The binder covers a mostly helical surface of a DUF1871 domain-containing protein from Bacilli, where acidic side chains lie among aromatic rings and small residues such as serine and alanine.

Target sequence: MNQMDNIEMNQKCVHLLEQWDPFSYGTDSYSTETADVVAALQNIDDPTTLAKVIQRVYEYSFEQWIPFEQCVAIAYKLIAVKFEAKCII

Starting minibinder, 94 residues: NPLSGKEILELFSDLGKDLLRALKADPNLSPEEVRAYKQKFLEEYSEARKKLSPEDAEKLRAMRLEFRAQFGRLFQEVVARDAARGGSSFYLNQ

Predicted complex (target, then binder):
């Protein structure tokens, strides 16, 4: 994956996570968590594995567990973006 | 003598305030460093929490959430500054 494709993938994933806003704190309340999830996404292709990471990242920051089904739902969206990027060369 | 619950809460509050002030004053702070300092701060929270009664642990949790939000805002400011200086576009706000 070249530098340009990875940057575009990361920006789309950051946007999806910001819009997700799982605690209704506003889209700008998650910038470090969003960055942590996108970093983990670089090396994770399995949505269930990514969902566990998402749940842990947000729990570590907010001391609240997001229901796992919600974490799986957003994980599938992020993995879809990652696979779209791979299909571009 | 072990620190009282009140003393632990005061030290944690001072730690968060002093750290954020120093980081905001650093003209060369990177987005990655903000994430790293947030991580260290949350580790200090975890250690402090173990020493507290349930009542005091709840007060500490409220402080943690407030400081965590301040780290998030600092991260956004640092990303914007880094982009304006021609730095990495990895975390662009647009």
């Amino acid at each position: 994956m070249n530098q340009m494709d990875n940057i575009e993938m990361n920006q789309k994933c950051v946007h999806l996570l910001e819009q997700w806003d799982p605690f209704s704190y506003g889209t700008d309340s998650y910038s470090t968590e969003t960055a942590d999830v996108v970093a983990a996404l670089q090396n994770i292709d399995d949505p269930t594995t990514l969902a566990k990471v998402i749940q842990r990242v947000y729990e570590y920051s907010f001391e609240q567990w997001i229901p796992f089904e919600q974490c799986v739902a957003i994980a599938y969206k992020l993995i879809a973006v990652k696979f779209e990027a791979k299909c571009i060369i | 003598n072990p620190l009282s619950g009140k003393e632990i809460l005061e030290l944690f509050s001072d730690l968060g305030k002093d750290l954020l002030r120093a980081l905001k004053a650093d003209p060369n702070l990177s987005p990655e460093e903000v994430r790293a300092y947030k991580q260290k701060f949350l580790e200090e929270y975890s250690e402090a929490r173990k020493k507290l009664s349930p009542e005091d642990a709840e007060k500490l949790r409220a402080m943690r959430l407030e400081f965590r939000a301040q780290f998030g805002r600092l991260f956004q400011e640092v990303v914007a500054r880094d982009a304006a200086r021609g730095g990495s576009s990895f975390y662009l706000n647009q």

All structures and binding effects here are computed, not measured. Target residues are always identified as such, and all others belong to the binder. Each trial modifies the working design, the best so far.

## Trial 1: positions 43, 65, 75, 91

Given E43→D, L65→D, F75→W and Y91→F, the variant is expected to fall short of the starting design in binding. Helix 3 trades a leucine for a charge and gains a larger ring. Neither design has a reliable placement on the target, so contacts cannot explain the result.

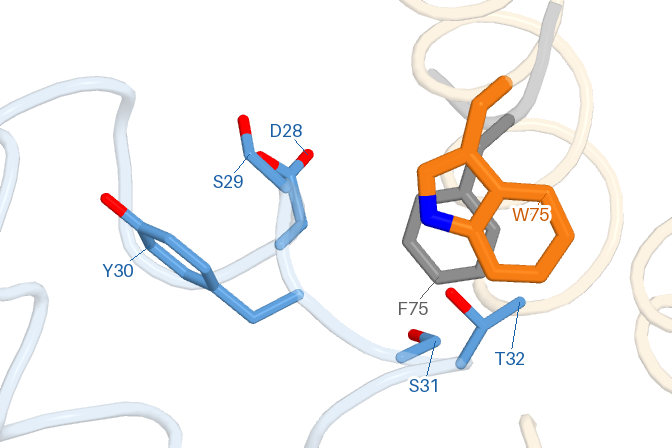
F75→W near target D28 to T32, with the old binder laid onto the new pose (old side chain gray, new orange, target blue). Here and below, any dashes link polar atoms that lie close in one sampled model; the description keeps to bonds found in a majority of the models.

## Trial 2: positions 38, 65, 75, 90

In the modelled complex, the K38→M, L65→R, F75→N and F90→R variant binds less favorably than the working design. Three hydrophobic side chains become polar, possibly removing packing surface, but the binder's location remains uncertain.

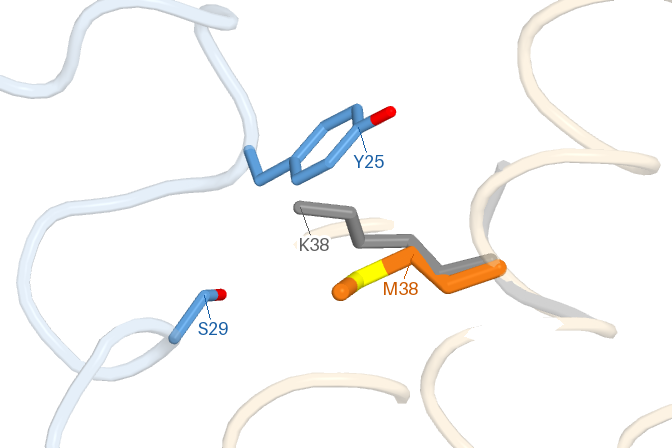
K38→M near target Y25 and S29, with the old binder superposed on the new pose.

## Trial 3: positions 38, 39, 68

Together, K38→M, Q39→Y and R68→F are predicted to weaken binding. Helices 2 and 3 each lose a positive charge, and the added aromatic rings yield no defined binding mode.

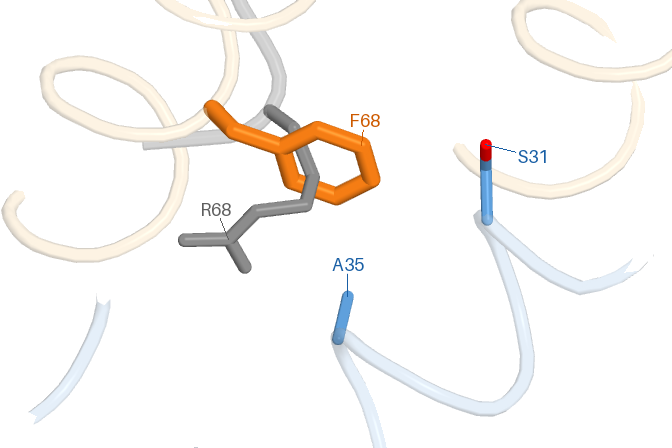
R68→F near target S31 and A35, with the old binder superposed on the new pose.

## Trial 4: positions 35, 38, 76

Against the working design, the R35→I, K38→R and Q76→M variant is predicted to bind more weakly. Two polar side chains turn hydrophobic while position 38 stays positive. There are still no dependable contacts to interpret.

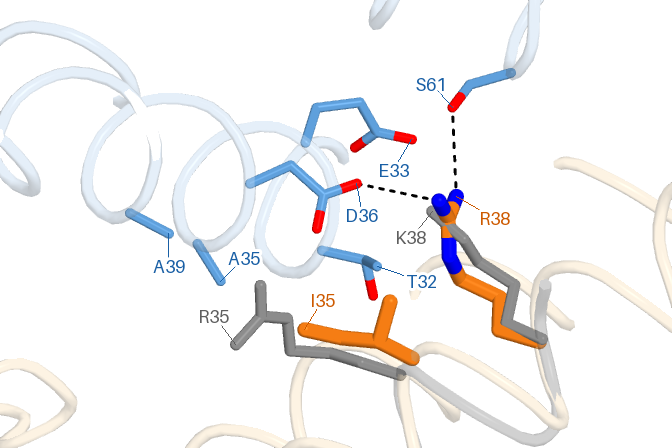
K38→R and R35→I near target T32, E33 and D36.

## Trial 5: positions 45, 64, 75

With Y45→V, R64→V and F75→L, affinity is expected to decrease. All three become smaller aliphatic residues, and the placement stays unresolved. The starting sequence remains the working design.

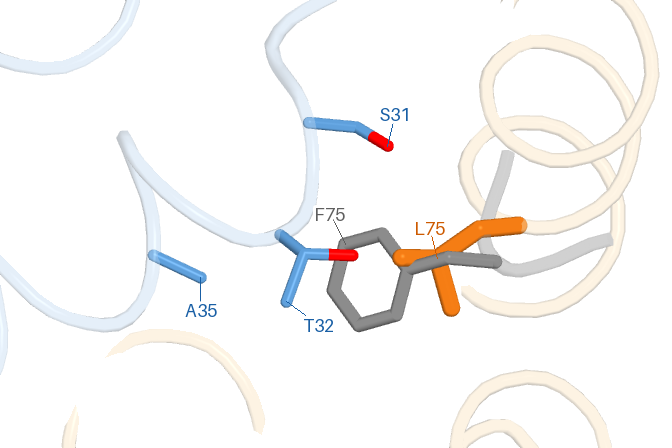
F75→L near target S31, T32 and A35.

## Trial 6: positions 68, 71, 72

The predicted effect of R68→H, F71→M and G72→S on binding is a large improvement. With these helix 3 changes, the binder adopts a well-defined position. H68 hydrogen-bonds to target E33 and rests against target F62. S72 hydrogen-bonds to the target backbone from D28 to S31, while M71 makes no lasting contact.

Serine supplies a hydroxyl that glycine lacks and is probably small enough to let the helix approach closely. Histidine offers both a polar group and a flat packing face. No change is tested alone, and all three are carried forward.

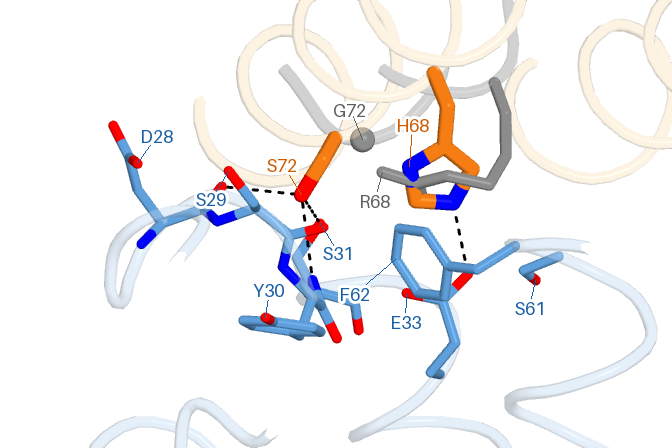
R68→H and G72→S near target D28 to S31, E33 and F62.

## Trial 7: positions 42, 43, 49, 65

Given L42→F, E43→M, R49→I and L65→Y, binding is expected to fall far short of the working design's. Previously, E43 hydrogen-bonds to target Y60, R49 forms a salt bridge with target E63, and L65 lies against target Y25 and F62. Methionine and isoleucine cannot replace those polar links, which may explain why the binder loses its defined placement.

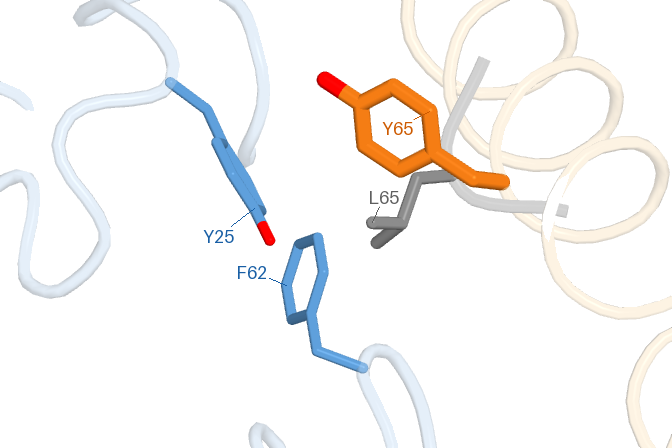
L65→Y near target Y25 and F62.

## Trial 8: positions 35, 72, 75, 92

In the modelled complex, the R35→M, S72→L, F75→Y and L92→F variant binds much less favorably, and its position becomes uncertain. Methionine cannot keep R35's salt bridge to target D36. Leucine at 72 removes the hydroxyl and probably crowds the target backbone.

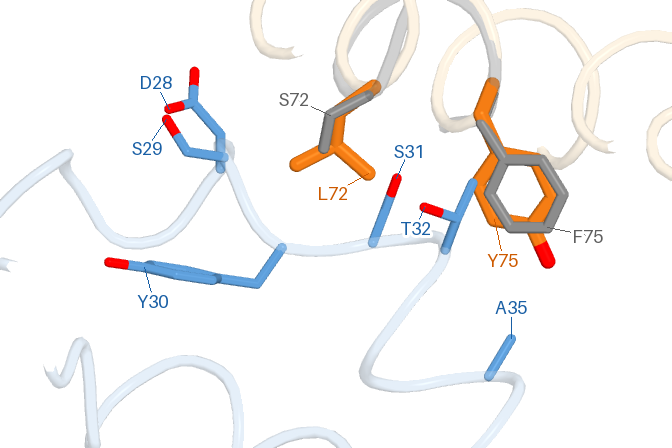
S72→L and F75→Y near target D28 to T32 and A35, with the variant superposed on the earlier pose.

## Trial 9: positions 64, 72, 91

R64→H, S72→I and Y91→W are predicted to weaken binding sharply, leaving no reliable binding mode. In the working design, R64 bonds to the backbone of target Y60 and S61 and pairs with target E63. Histidine, shorter and mostly neutral, is unlikely to do both, and position 72 again receives a bulkier residue.

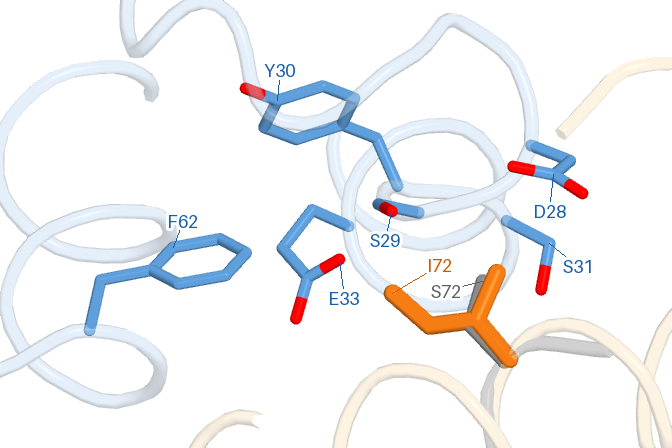
S72→I near target D28 to S31, with the variant superposed on the earlier pose.

## Trial 10: positions 39, 73, 75

Against the working design, the Q39→R, R73→F and F75→I variant is predicted to bind far more weakly. It gives up R73's salt bridge to target D28 and the ring that covers target S31, T32 and A35. Either loss might explain why it no longer settles into a clear position.

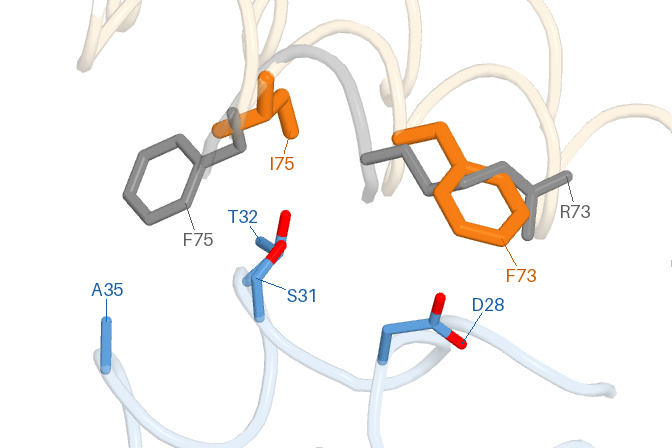
F75→I and R73→F near target D28, S31, T32 and A35.

## Trial 11: positions 43, 69, 76

With E43→D, A69→L and Q76→K, affinity is expected to increase. D43 preserves the hydrogen bond and packing with target Y60. Where A69 only grazes target S29, leucine reaches the ring of target Y25. Position 76, formerly against target S31, now forms a salt bridge with target E18 and touches target D28.

Added hydrophobic contact and complementary charge plausibly both contribute, although S46 loses a hydrogen bond to target E63. All three changes enter the working design.

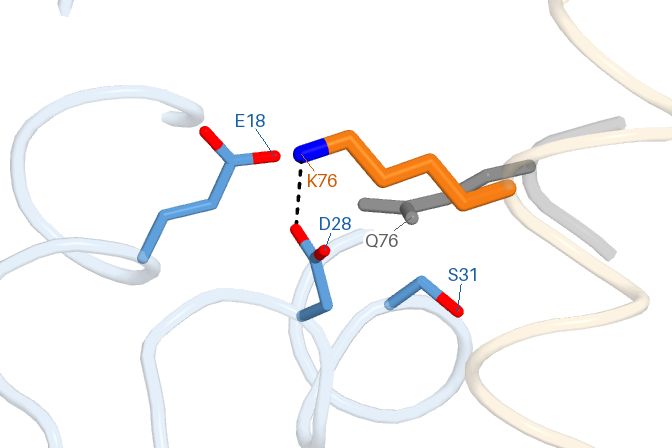
Q76→K near target E18, D28 and S31.

## Trial 12: positions 49, 64, 72, 94

The predicted effect of R49→H, R64→N, S72→H and Q94→E is a large reduction in binding. Two arginines that pair with target E63 disappear, and a ring replaces the serine beside target S29. Lost attraction and crowding could both underlie the now uncertain placement.

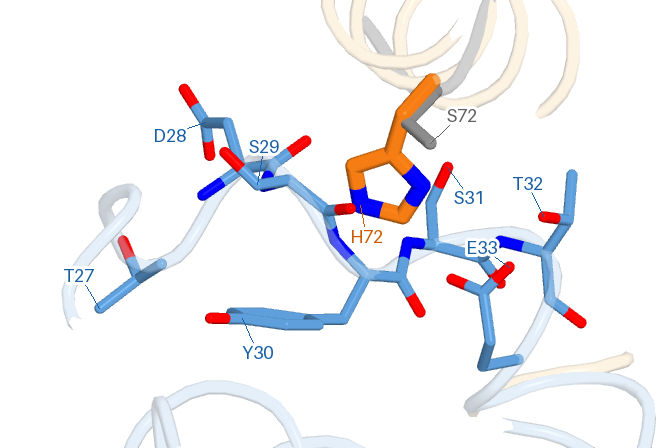
S72→H near target T27 to E33, with the variant superposed on the earlier pose.

## Trial 13: positions 39, 64, 90

Given Q39→Y, R64→T and F90→M, the variant is expected to trail the working design in binding. Y39 hydrogen-bonds to target D36 and leans on target Y60, while position 90 shifts from target A35 to target A39. Threonine, however, keeps none of R64's contacts with target Y60, S61 and E63, a loss that seems to outweigh the gains.

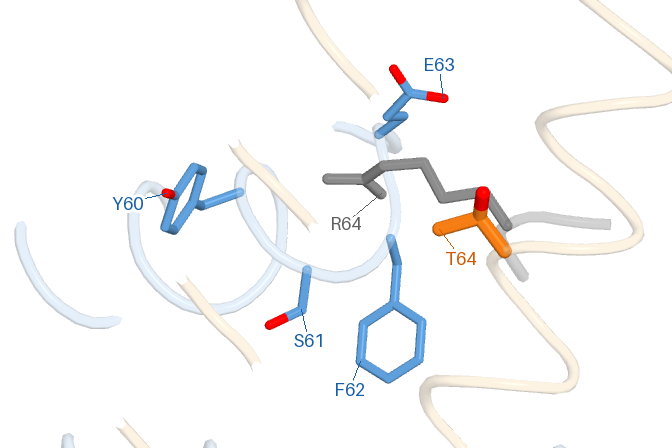
R64→T near target Y60 to E63.

## Trial 14: positions 38, 64, 92

In the modelled complex, the K38→Q, R64→W and L92→F variant binds much less favorably and has no dependable orientation. The charges that pair K38 with target E33 and R64 with target E63 are both removed. Tryptophan's bulk is probably a poor substitute for arginine's charged, hydrogen-bonding tip.

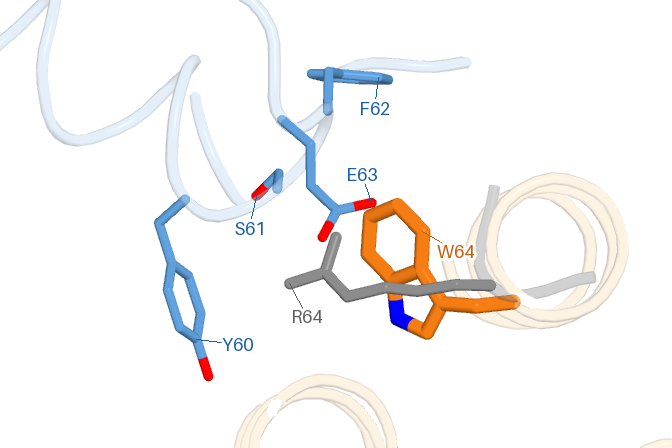
R64→W near target Y60 to E63, with the variant superposed on the earlier pose.

## Trial 15: positions 39, 75, 91

Q39→L, F75→S and Y91→I are predicted to weaken binding greatly. L39 touches target Y60 without the earlier backbone hydrogen bond. I91 still meets target V14 and A35 but loses the backbone bond with target N10. S75 hydrogen-bonds to target S31, which probably compensates poorly for phenylalanine's broad packing.

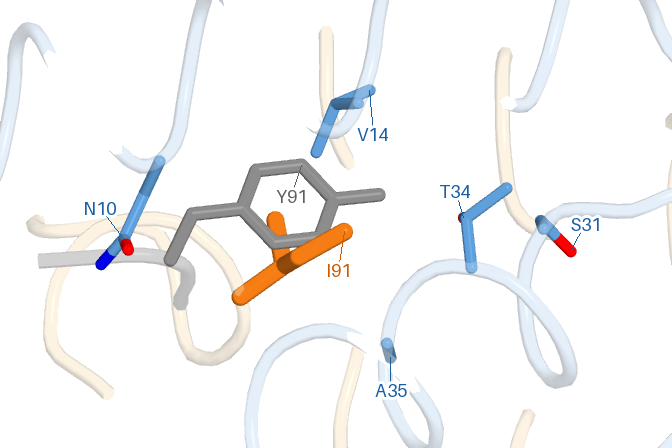
Y91→I near target N10, V14 and A35.

## Trial 16: positions 9, 38, 39, 78

Against the working design, the L9→I, K38→N, Q39→R and V78→A variant is predicted to bind more tightly. R39 adds a salt bridge to target D36 and retains the backbone hydrogen bond with target Y60. N38 only brushes target T32, giving up lysine's bonds to target T32, E33 and S61. Positions 9 and 78 have no persistent target contact before or after.

The new charge pair may help, but Q39→R also appears in trial 10, so any benefit depends on the surrounding residues. All four changes are kept.

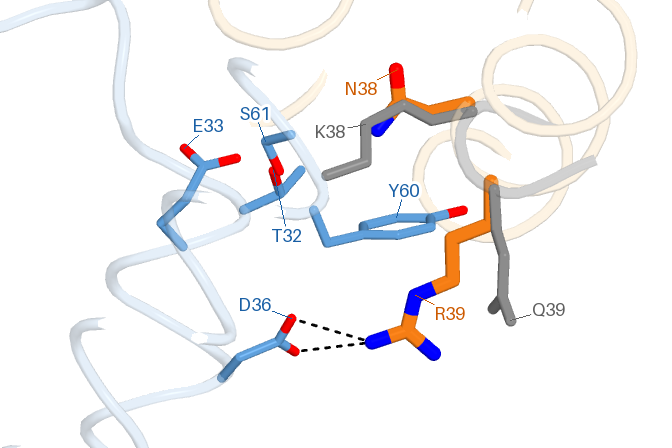
K38→N and Q39→R near target T32, E33, D36 and Y60.

## Trial 17: positions 42, 43, 61, 76

With L42→V, D43→S, R61→F and K76→W, affinity is expected to drop steeply. The binder shifts to a different arrangement, with W76 against target D36, A40, V53 and V57. That packing apparently cannot offset losing D43's bond to target Y60, R61's salt bridge to target E63, and K76's pairing with target E18 and D28.

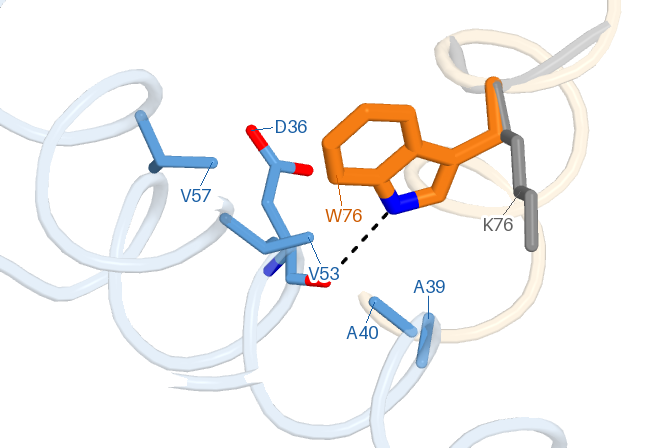
K76→W near target D36, A40, V53 and V57, with the old binder superposed on the new pose.

## Trial 18: positions 68, 69, 75

The predicted effect of H68→R, L69→A and F75→Y is a large reduction in binding. R68 still touches target F62 but bonds to the backbone of target S29 instead of to target E33. A69 loses leucine's contacts with target Y25 and S29, and L65 also leaves target Y25. Y75 keeps phenylalanine's packing partners, which points toward the two reversions, though a cost from its hydroxyl remains possible.

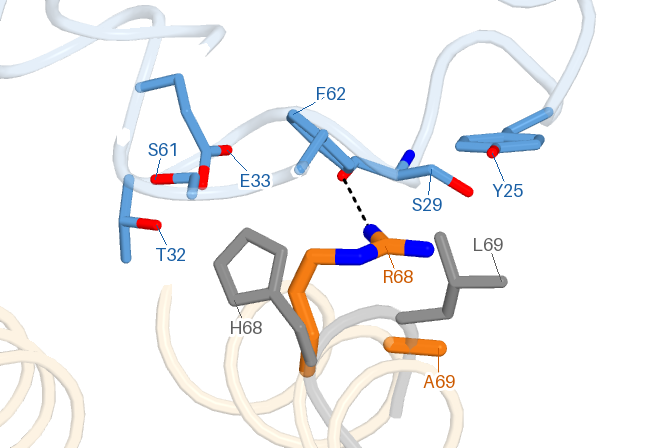
H68→R and L69→A near target Y25, S29, E33 and F62.

## What the predictions favor

The best design overall comes from trial 16, and its predicted binding far exceeds the starting design's. It carries L9→I, K38→N, Q39→R, E43→D, R68→H, A69→L, F71→M, G72→S, Q76→K and V78→A.

Final sequence: NPLSGKEIIELFSDLGKDLLRALKADPNLSPEEVRAYNRKFLDEYSEARKKLSPEDAEKLRAMRLEFHLQMSRLFKEAVARDAARGGSSFYLNQ

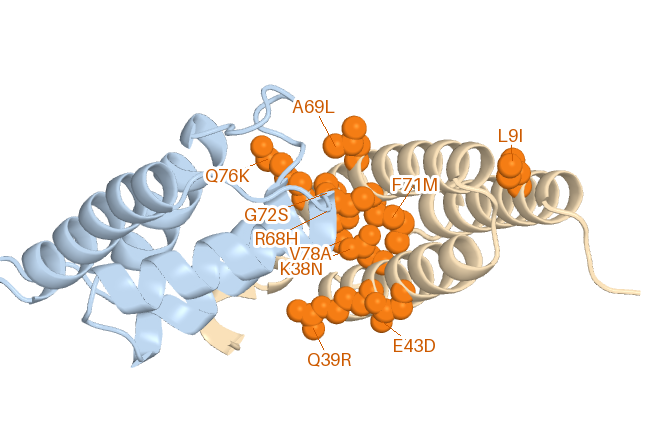
The final complex, with the target pale blue, the binder pale orange and side chains that differ from the start as orange spheres.

Because every trial combines changes, preferences at single positions are inferences. On helix 3, the predictions favor a small hydrogen-bonding residue, S72, against target S29 and S31, and a compact polar ring, H68, beside target E33 and F62. Hydrophobic packing surrounds them: L65 and L69 on target Y25, and F75 across target S31, T32 and A35. On helix 2, L42 and the hydrogen-bonding D43 engage target Y60, while loop residues Y91 and L92 cover target I7, N10 and V14.

The predictions also favor long, positive side chains facing the acidic groups: R35 and R39 for target D36, R49, R61 and R64 for target E63, and K76 for target E18 and D28. They disfavor combinations that put bulk at 72, replace phenylalanine at 75, undo H68 and L69 together, or remove the arginines around target E63.